# A helical minibinder against an AlpA family regulator

A phenylalanine in a long loop gave this site its character, offering a binder both an aromatic ring to cover and a backbone open to hydrogen bonds. It belonged to the target, an AlpA family transcriptional regulator from Acinetobacter. Nothing here was measured in the laboratory: all structures and binding effects were predicted by computation.

Target sequence: MKKLKEKTSINGNNFFIPKFRLTINEVCTMLAVGRDKLNRLEKEDPSFPKSIKDGKSRQSAVYYDYQEIFVWYENWKECSRAVQMS

Starting minibinder, 88 residues: SLEFAREERRFRHYRRAFRRALRRAERRGDREAAQDYRDAIRSVEQVLEAMAAGTPTPRDVQPIASYLAAVTLRYLGLPRMLALRRAQ

The predicted pose of the binder on its target:
């Protein structure tokens, strides 16, 4: 009898998660990187989430989607663990 | 399991912290913070209800935990975010 996976899927746990945009500083803090490293990630890592600009001017606020950052970080951890296991 | 119990305790800590913070935000008239705290509390309570029914795994709640950490960082600061993220 299946148990663990079906409970999560069957119960349809629809957690409420509102849209919550991260500032650049918040991304740096959550990933434990500095501004320079974040800039390099955005420019050099094609998998890194693209920022969202609220407007077309240079002074417009720049944000990241928290879910995209979370997904990227989880994937980065798995890739790092796979390299260590090889 | 120990991982499940640890995650449940961590979410109860979030609930307590955000309920207190919501009351403070309401007293000072900070409507934006109050709304963000209400949304976060709704998410925490849904997780706790699912945990009481035995349905989610620790992996299933990690996106919510990341969201709650971001709310904590914005309104309560880095030391508080680190403390709540450790789940005691």
């Amino acid at each position: 009898m299946k148990k663990l996976k079906e409970k999560t899927s069957i119960n349809g746990n629809n957690f409420f998660i509102p849209k919550f945009r991260l500032t650049i500083n918040e991304v740096c803090t959550m990933l434990a990187v500095g501004r320079d490293k974040l800039n390099r990630l955005e420019k050099e890592d094609p998998s890194f989430p693209k920022s969202i600009k609220d407007g077309k001017s240079r002074q417009s606020a720049v944000y990241y989607d928290y879910q995209e950052i979370f997904v990227w970080y989880e994937n980065w951890k798995e890739c790092s663990r796979a390299v260590q296991m090889s | 399991s120990l991982e499940f119990a640890r995650e449940e305790r961590r979410f109860r800590h979030y609930r307590r912290a955000f309920r207190r913070a919501l009351r403070r935000a309401e007293r000072r008239g900070d409507r934006e913070a109050a709304q963000d705290y209400r949304d976060a509390i709704r998410s925490v309570e849904q997780v706790l209800e699912a945990m009481a029914a035995g349905t989610p795994t620790p992996r299933d709640v990690q996106p919510i935990a990341s969201y709650l950490a971001a709310v904590t960082l914005r309104y309560l600061g880095l030391p508080r975010m680190l403390a709540l993220r450790r789940a005691q």

That phenylalanine was target Phe16. In the starting model, the binder's second helix lay against it and its neighbors Phe15 and Pro18. The third helix followed the same target loop to Phe20 and also reached the target helices bearing Glu26, Thr29, Tyr66 and Phe70. Each design below was made by mutating the incumbent, the best binder so far, and was compared with it.

## The aromatic loop and its flanks

The first design combined Arg42Phe and Gln46Tyr and scored far below the starting binder. Both original residues, on the second helix, had rested against target Phe16, and Gln46 had hydrogen-bonded to its backbone. The variant could not be placed reliably on the target. Two new rings may have crowded the loop, but their effects could not be separated.

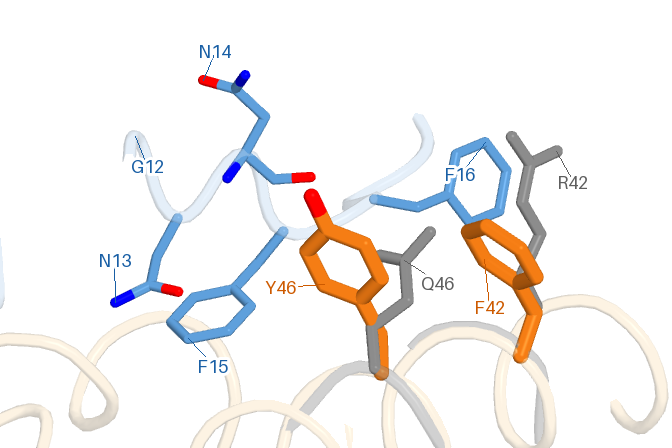
Arg42Phe and Gln46Tyr are overlaid on the earlier pose, with old side chains in gray, new ones in orange and target residues, including Phe15 and Phe16, in blue. Only one of the repeated predictions is pictured each time, with dashes for its possible hydrogen bonds; the text follows the consensus of the predictions, so the two can differ.

Gln46Met with Tyr67Leu was predicted to impair binding severely. Binder Tyr67, on the third helix, had nestled among target Ile17, Pro18, Phe20 and Tyr66. No dependable complex emerged. Leucine may have been too small to span those residues, while methionine lacked the amide through which binder Gln46 had bonded to the loop.

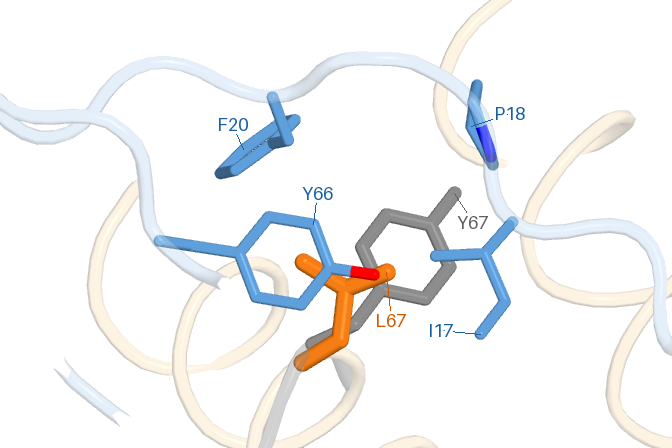
Tyr67Leu is overlaid on the earlier pose among target Ile17, Pro18, Phe20 and Tyr66.

Leu73Gly was inferior by the score. The leucine, late in the third helix, had touched target Glu26 and Thr29, and without it the binder's placement became uncertain. Glycine has no side chain and tends to loosen helices, either of which could explain the decline.

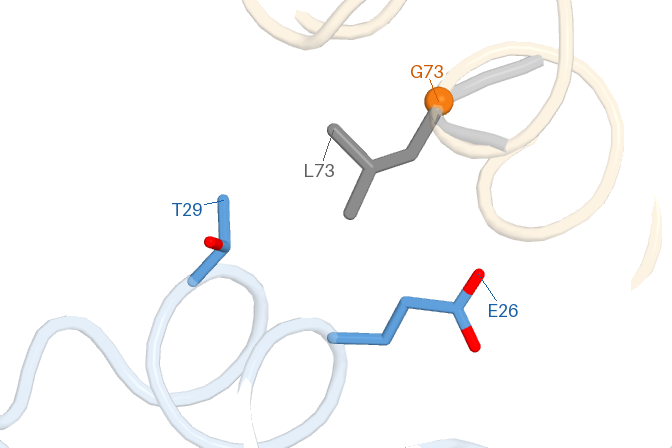
Leu73Gly is superimposed on the earlier pose beside target Glu26 and Thr29.

Ser43Phe together with Tyr67Trp was computed to be highly unfavorable. Binder Ser43 had hydrogen-bonded to the backbone of target Phe16, which a phenylalanine side chain cannot do. Tryptophan kept binder position 67 aromatic but may have fitted poorly beside target Pro18 and Phe20. With no trustworthy pose, neither explanation could be confirmed.

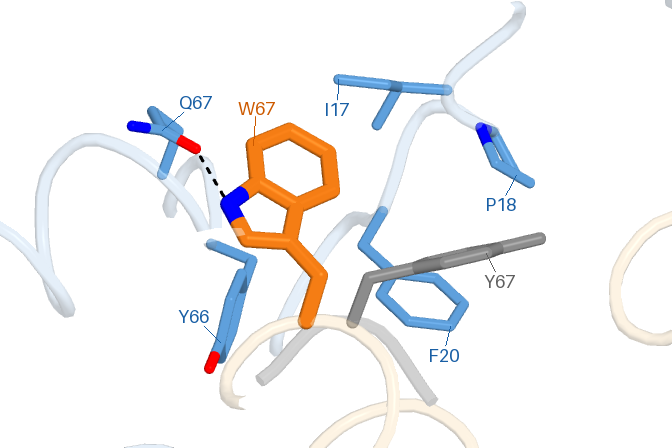
Tyr67Trp is shown with target Ile17, Pro18, Phe20, Tyr66 and Gln67.

Tyr67Ile, made alone, scored far below the incumbent. The tyrosine's contacts with the target loop and target Tyr66 gave way to an unresolved binding mode, and here a single mutation was responsible. Hydrophobicity was apparently not enough: a short, branched side chain probably could not bridge loop and helix as the flat ring had.

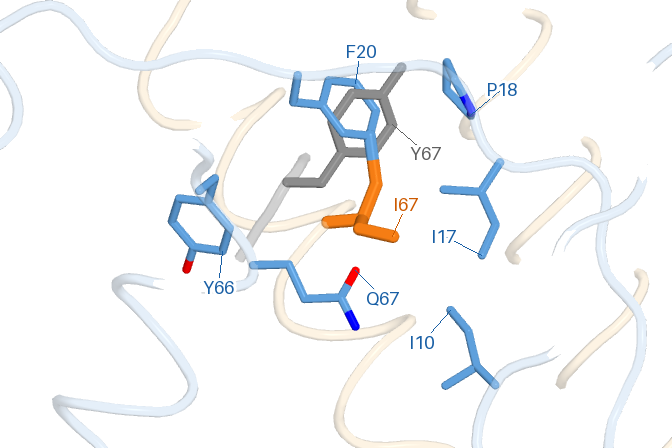
Tyr67Ile appears among target residues including Ile17, Pro18, Phe20 and Tyr66.

Ile64Lys was predicted to impair binding greatly. This third-helix isoleucine had lain against target Phe15 and Ile17, whereas the lysine variant found no convincing position. The cost of burying a charge between nonpolar side chains was a likely cause. The starting binder remained the incumbent.

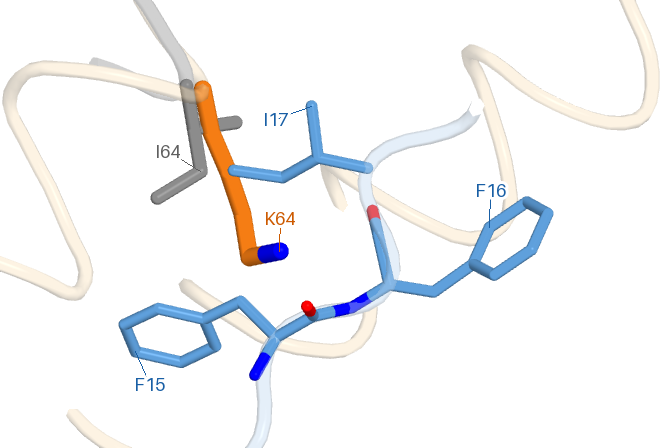
Ile64Lys is overlaid on the earlier pose near target Phe15, Phe16 and Ile17.

## Around target Phe20

Ala70Thr scored far above the starting binder and became the incumbent. On the third helix, alanine had contacted target Phe20 and Met30; threonine met target Leu22 and Tyr66 instead. Elsewhere, binder Asp36 reached target Phe20, and binder Asp39 left target Phe16. Threonine adds a methyl and a hydroxyl group, and this modest growth may have filled space that alanine had left empty.

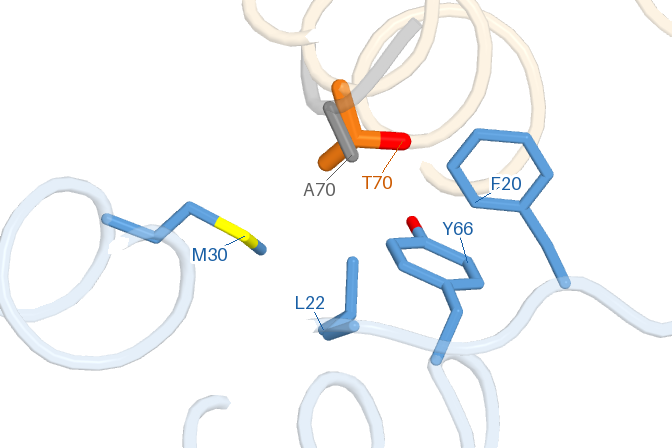
Ala70Thr is shown with target Phe20, Leu22, Met30 and Tyr66.

On that background, Gln46Leu with Val71Gln was far inferior by the score. In the incumbent, Gln46 had touched target Phe15 and bonded to the backbone of target Phe16, while binder Val71 had leaned on target Phe20. The variant gave no reliable complex. It removed a hydrogen-bonding group in one place and made a nonpolar contact polar in another, and either might have been costly.

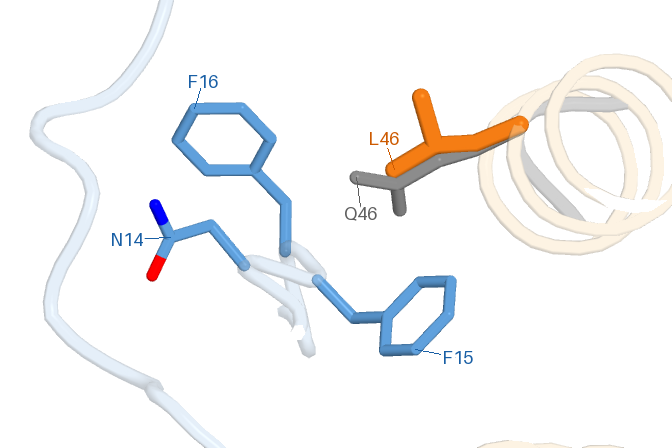
Gln46Leu is laid onto the earlier pose beside target Asn14, Phe15 and Phe16.

## Along the target's helices

Gln62Arg and Pro63Tyr were together predicted to improve binding, and both were carried forward with Thr70. Binder Gln62 had only grazed target Phe70 and Glu74; arginine lay against the former and made a salt bridge with the latter, although it approached the like charge of target Lys77. Binder Tyr63 kept proline's contacts with target Ile10 and Phe70 and the hydrogen bond from its own backbone to target Tyr66, and added packing against target Ile17, Tyr66 and Gln67.

Farther away, binder Asp39 regained target Phe16, binder Met81 reached target Thr29, binder Thr70 traded target Leu22 for Glu26, and binder Asp36 left target Phe20. The new charge pair, the broader ring and the removal of a proline from the third helix were all plausible contributors.

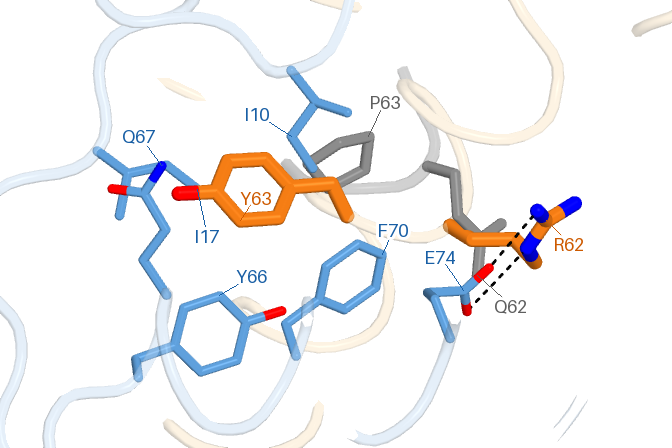
Gln62Arg and Pro63Tyr are shown with target Ile10, Ile17, Tyr66, Gln67, Phe70 and Glu74.

Asp36Asn with Tyr63Phe scored far below this new incumbent. Phenylalanine retained all of the tyrosine's contacts, and binder Asn36 brushed target Phe20 where aspartate had lacked a steady partner. At a distance, binder Leu73 lost target Glu26 and binder Met81 lost target Thr29. These small shifts did not readily explain so large a drop, nor could the missing hydroxyl alone be blamed.

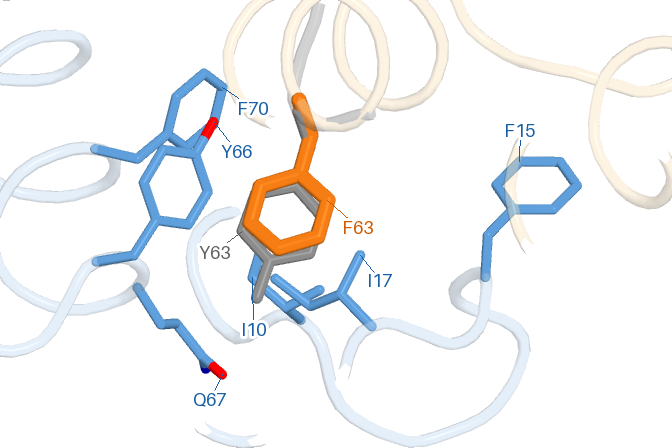
Tyr63Phe appears among target residues including Ile10, Ile17, Tyr66 and Phe70.

Tyr63Arg by itself was computed to be strongly unfavorable. The tyrosine had joined Ile10 and Ile17 of the target loop to Tyr66, Gln67 and Phe70 of the target helix; with arginine, the pose was no longer credible. This largely nonpolar surface probably suited a ring better than a flexible, charged chain.

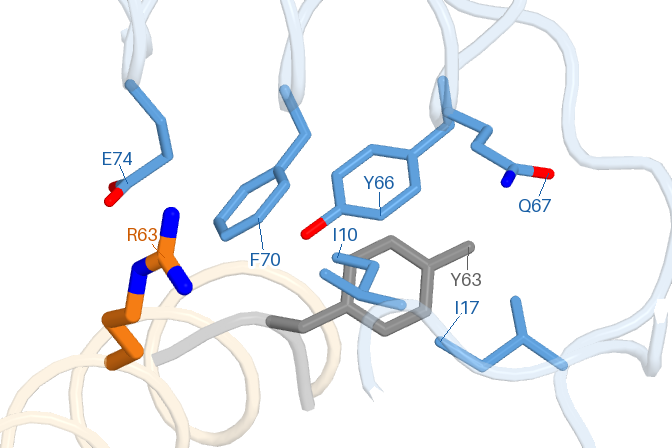
Tyr63Arg is overlaid on the earlier pose near target Ile10, Ile17, Tyr66 and Phe70.

The design bearing Asp39Ala and Tyr67Phe was much inferior by the score. On the second helix, alanine kept target Pro18 but lost Phe16, while binder Phe67 preserved the tyrosine's packing and its backbone hydrogen bond to target Tyr66. Binder Arg62, Ser66 and Thr70 lost their packing against target Phe70, Tyr66 and Glu26, respectively. The interface may have loosened broadly, through either mutation or both.

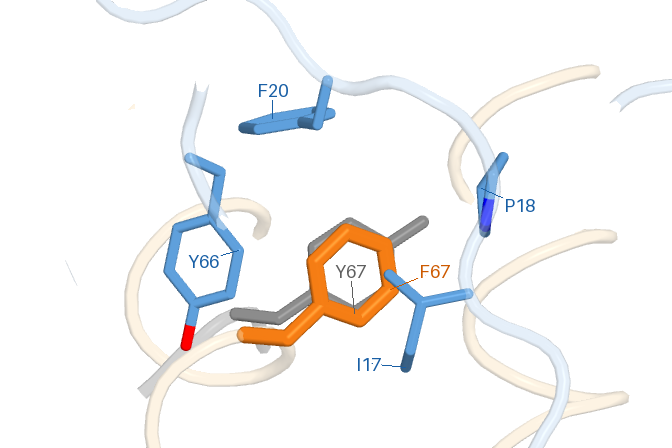
Tyr67Phe is shown with target Ile17, Pro18, Phe20 and Tyr66.

Leu73Phe with Leu78Met was predicted to impair binding sharply. Binder position 73 still met target Glu26 and Thr29, and position 78, on the fourth helix, still only skimmed target Thr29. Packing was lost between binder Ser66 and target Tyr66 and between binder Met81 and target Thr29, but the contacts left the size of the decline unexplained.

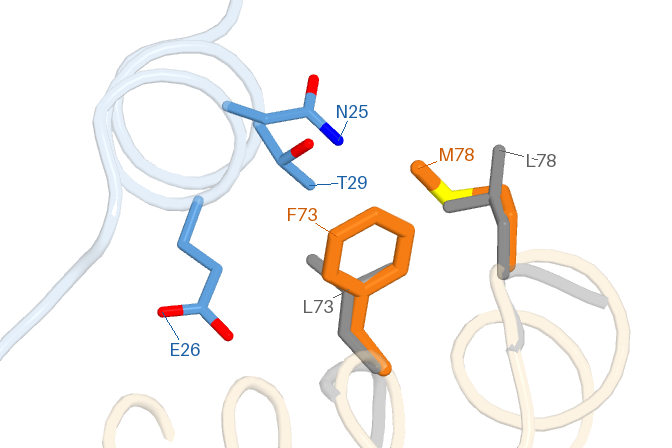
Leu73Phe and Leu78Met appear beside target Asn25, Glu26 and Thr29.

Combining Tyr63Trp and Tyr67Arg gave a design that scored far below the incumbent. The two tyrosines, a helical turn apart, had shared target Ile17 and Tyr66, and their replacement left no well-defined complex. Extra bulk at one position or a charge at the other could have disrupted this cluster.

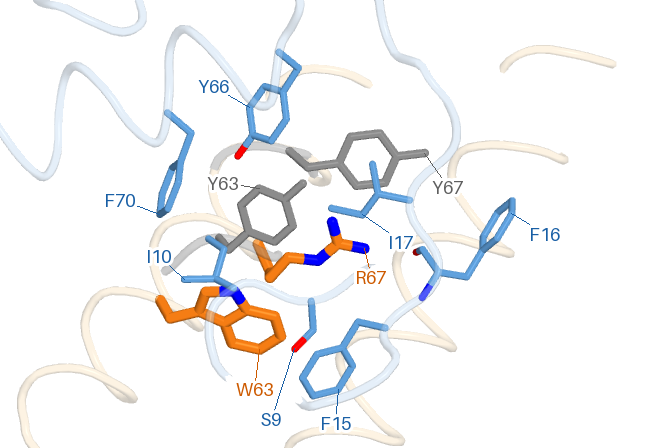
Tyr63Trp and Tyr67Arg are superimposed on the earlier pose near target Ile10, Ile17, Tyr66 and Phe70.

Tyr67Glu with Arg74His was computed to be very unfavorable. Binder Arg74 had lain against target Phe20 and Glu26, hydrogen-bonded to the backbone of target Arg21 and formed a salt bridge with that glutamate. The variant's position was uncertain. Histidine, shorter and mostly neutral, was unlikely to reproduce those interactions, and the new glutamate would have brought a charge into the tyrosine's nonpolar surroundings.

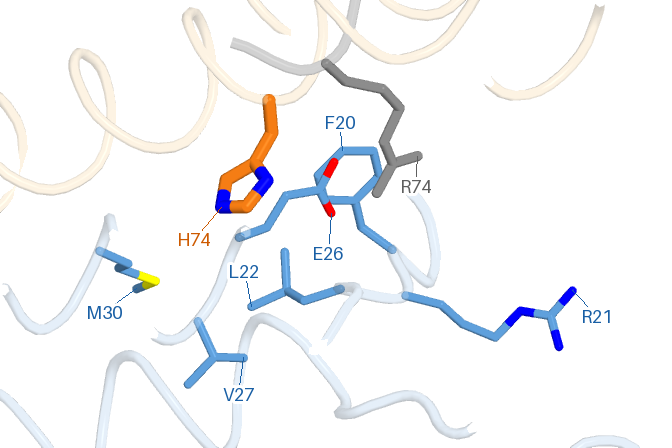
Arg74His is laid onto the earlier pose near target Phe20, Arg21, Leu22 and Glu26.

Arg62Glu paired with Tyr67Ile was far inferior by the score. Binder Glu62 made no lasting contact, giving up target Phe70 and the salt bridge to target Glu74, which may now have repelled it. Binder Ile67 held target Pro18 and Tyr66 but lost Ile17 and Phe20, consistent with the short reach inferred earlier. Among other losses, the backbone of binder Tyr63 no longer bonded to target Tyr66.

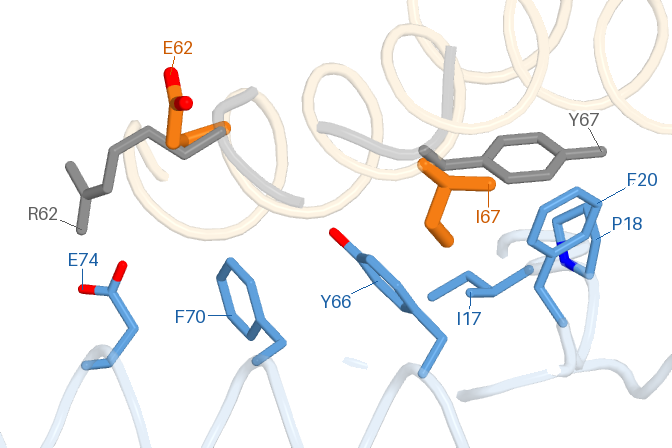
Arg62Glu and Tyr67Ile are shown with target Ile17, Pro18, Phe20, Tyr66, Phe70 and Glu74.

## Along the binder's third helix

Asp60Glu with Ile64Val scored above the incumbent and replaced it. Binder Asp60 had hydrogen-bonded to target Asn11 and Asn13 and touched Asn13 and Phe15. Glutamate exchanged the bond to target Asn11 for packing, kept the other contacts and added bonds to the backbone of target Gly12 and Asn13. Binder Val64 retained target Phe15 but not Ile17.

Nearby, the backbone of binder Thr55 bonded to target Asn13, and binder Pro56 and Tyr63 gained target Phe15 and Asn11, respectively; farther off, binder Met81 left target Thr29. Glutamate's extra methylene may have brought the loop backbone within reach, or the smaller valine may have let the loop settle closer.

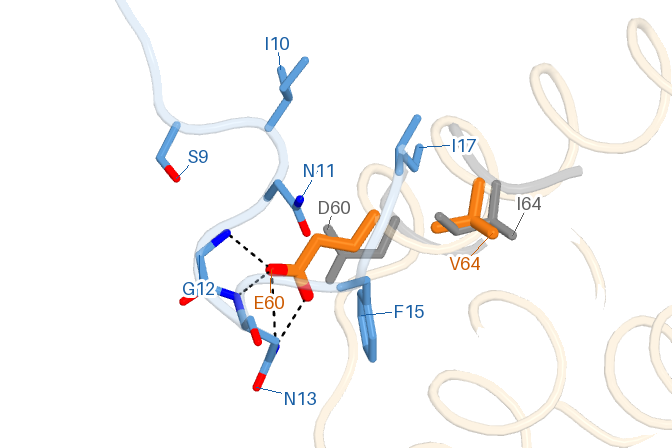
Asp60Glu and Ile64Val appear with target residues including Asn11, Gly12, Asn13, Phe15 and Ile17.

Ser66Phe was predicted to impair binding. The serine had hydrogen-bonded to target Tyr66 and touched both it and Phe70. Phenylalanine lost that bond while extending the packing to target Met30 and Ile69. Binder Thr55 also lost its backbone bond to target Asn13, and binder Thr70 moved from target Glu26 to Leu22. The added nonpolar contact apparently did not repay the lost hydrogen bonds.

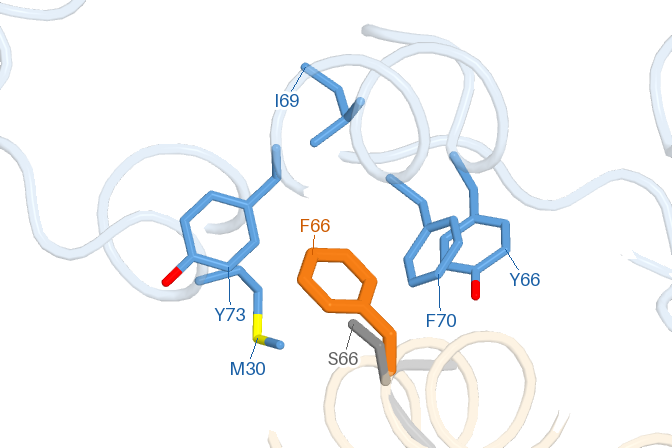
Ser66Phe is shown with target Met30, Tyr66, Ile69, Phe70 and Tyr73.

Val71Tyr scored far below the incumbent. Valine had sat against target Phe20, and the tyrosine variant could not be positioned with any certainty. Together with the earlier design containing Val71Gln, this suggested room for a compact nonpolar side chain rather than a longer one with a polar tip.

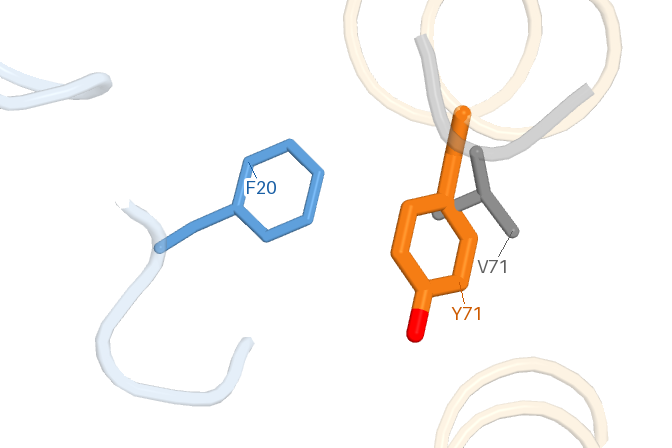
Val71Tyr is overlaid on the earlier pose beside target Phe20.

## The whole interface

The best design carried Asp60Glu, Gln62Arg, Pro63Tyr, Ile64Val and Ala70Thr. It was far superior to the starting binder by the score, and its interface was predicted with confidence.

Final sequence: SLEFAREERRFRHYRRAFRRALRRAERRGDREAAQDYRDAIRSVEQVLEAMAAGTPTPREVRYVASYLATVTLRYLGLPRMLALRRAQ

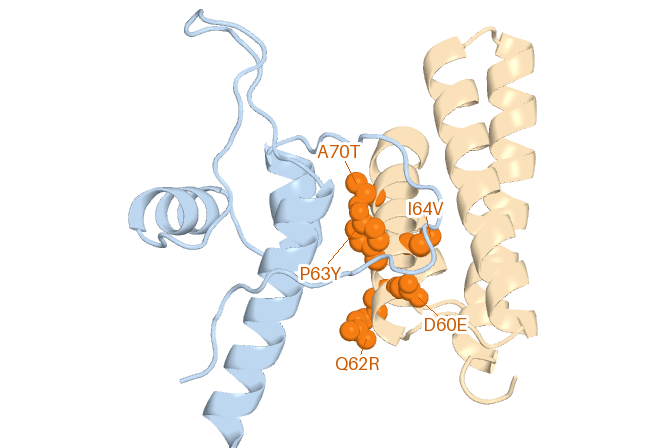
The final complex is shown with the target in pale blue, the binder in pale orange and the side chains that differ from the start as orange spheres.

The predictions favored a binder centered on Tyr63 and Tyr67, whose rings bridged the target's loop and its helix bearing Tyr66. Around them, they favored compact binder residues: Thr70, the only gain traced to a single mutation, nonpolar Val64 and Val71 against target Phe15 and Phe20, and hydrogen-bonding Ser66. Binder Leu73 covered target Glu26 and Thr29.

Polar residues completed the preferred model, though their roles rested on contacts and paired mutations. Binder Ser43, Gln46 and Glu60 bonded to the target loop's backbone, while binder Arg62 and Arg74 paired with target Glu74 and Glu26. In the binder, the predictions disfavored positive charge at positions 63 and 64, large rings at 66 and 71, glycine at 73, and every design tried that gave up Tyr67.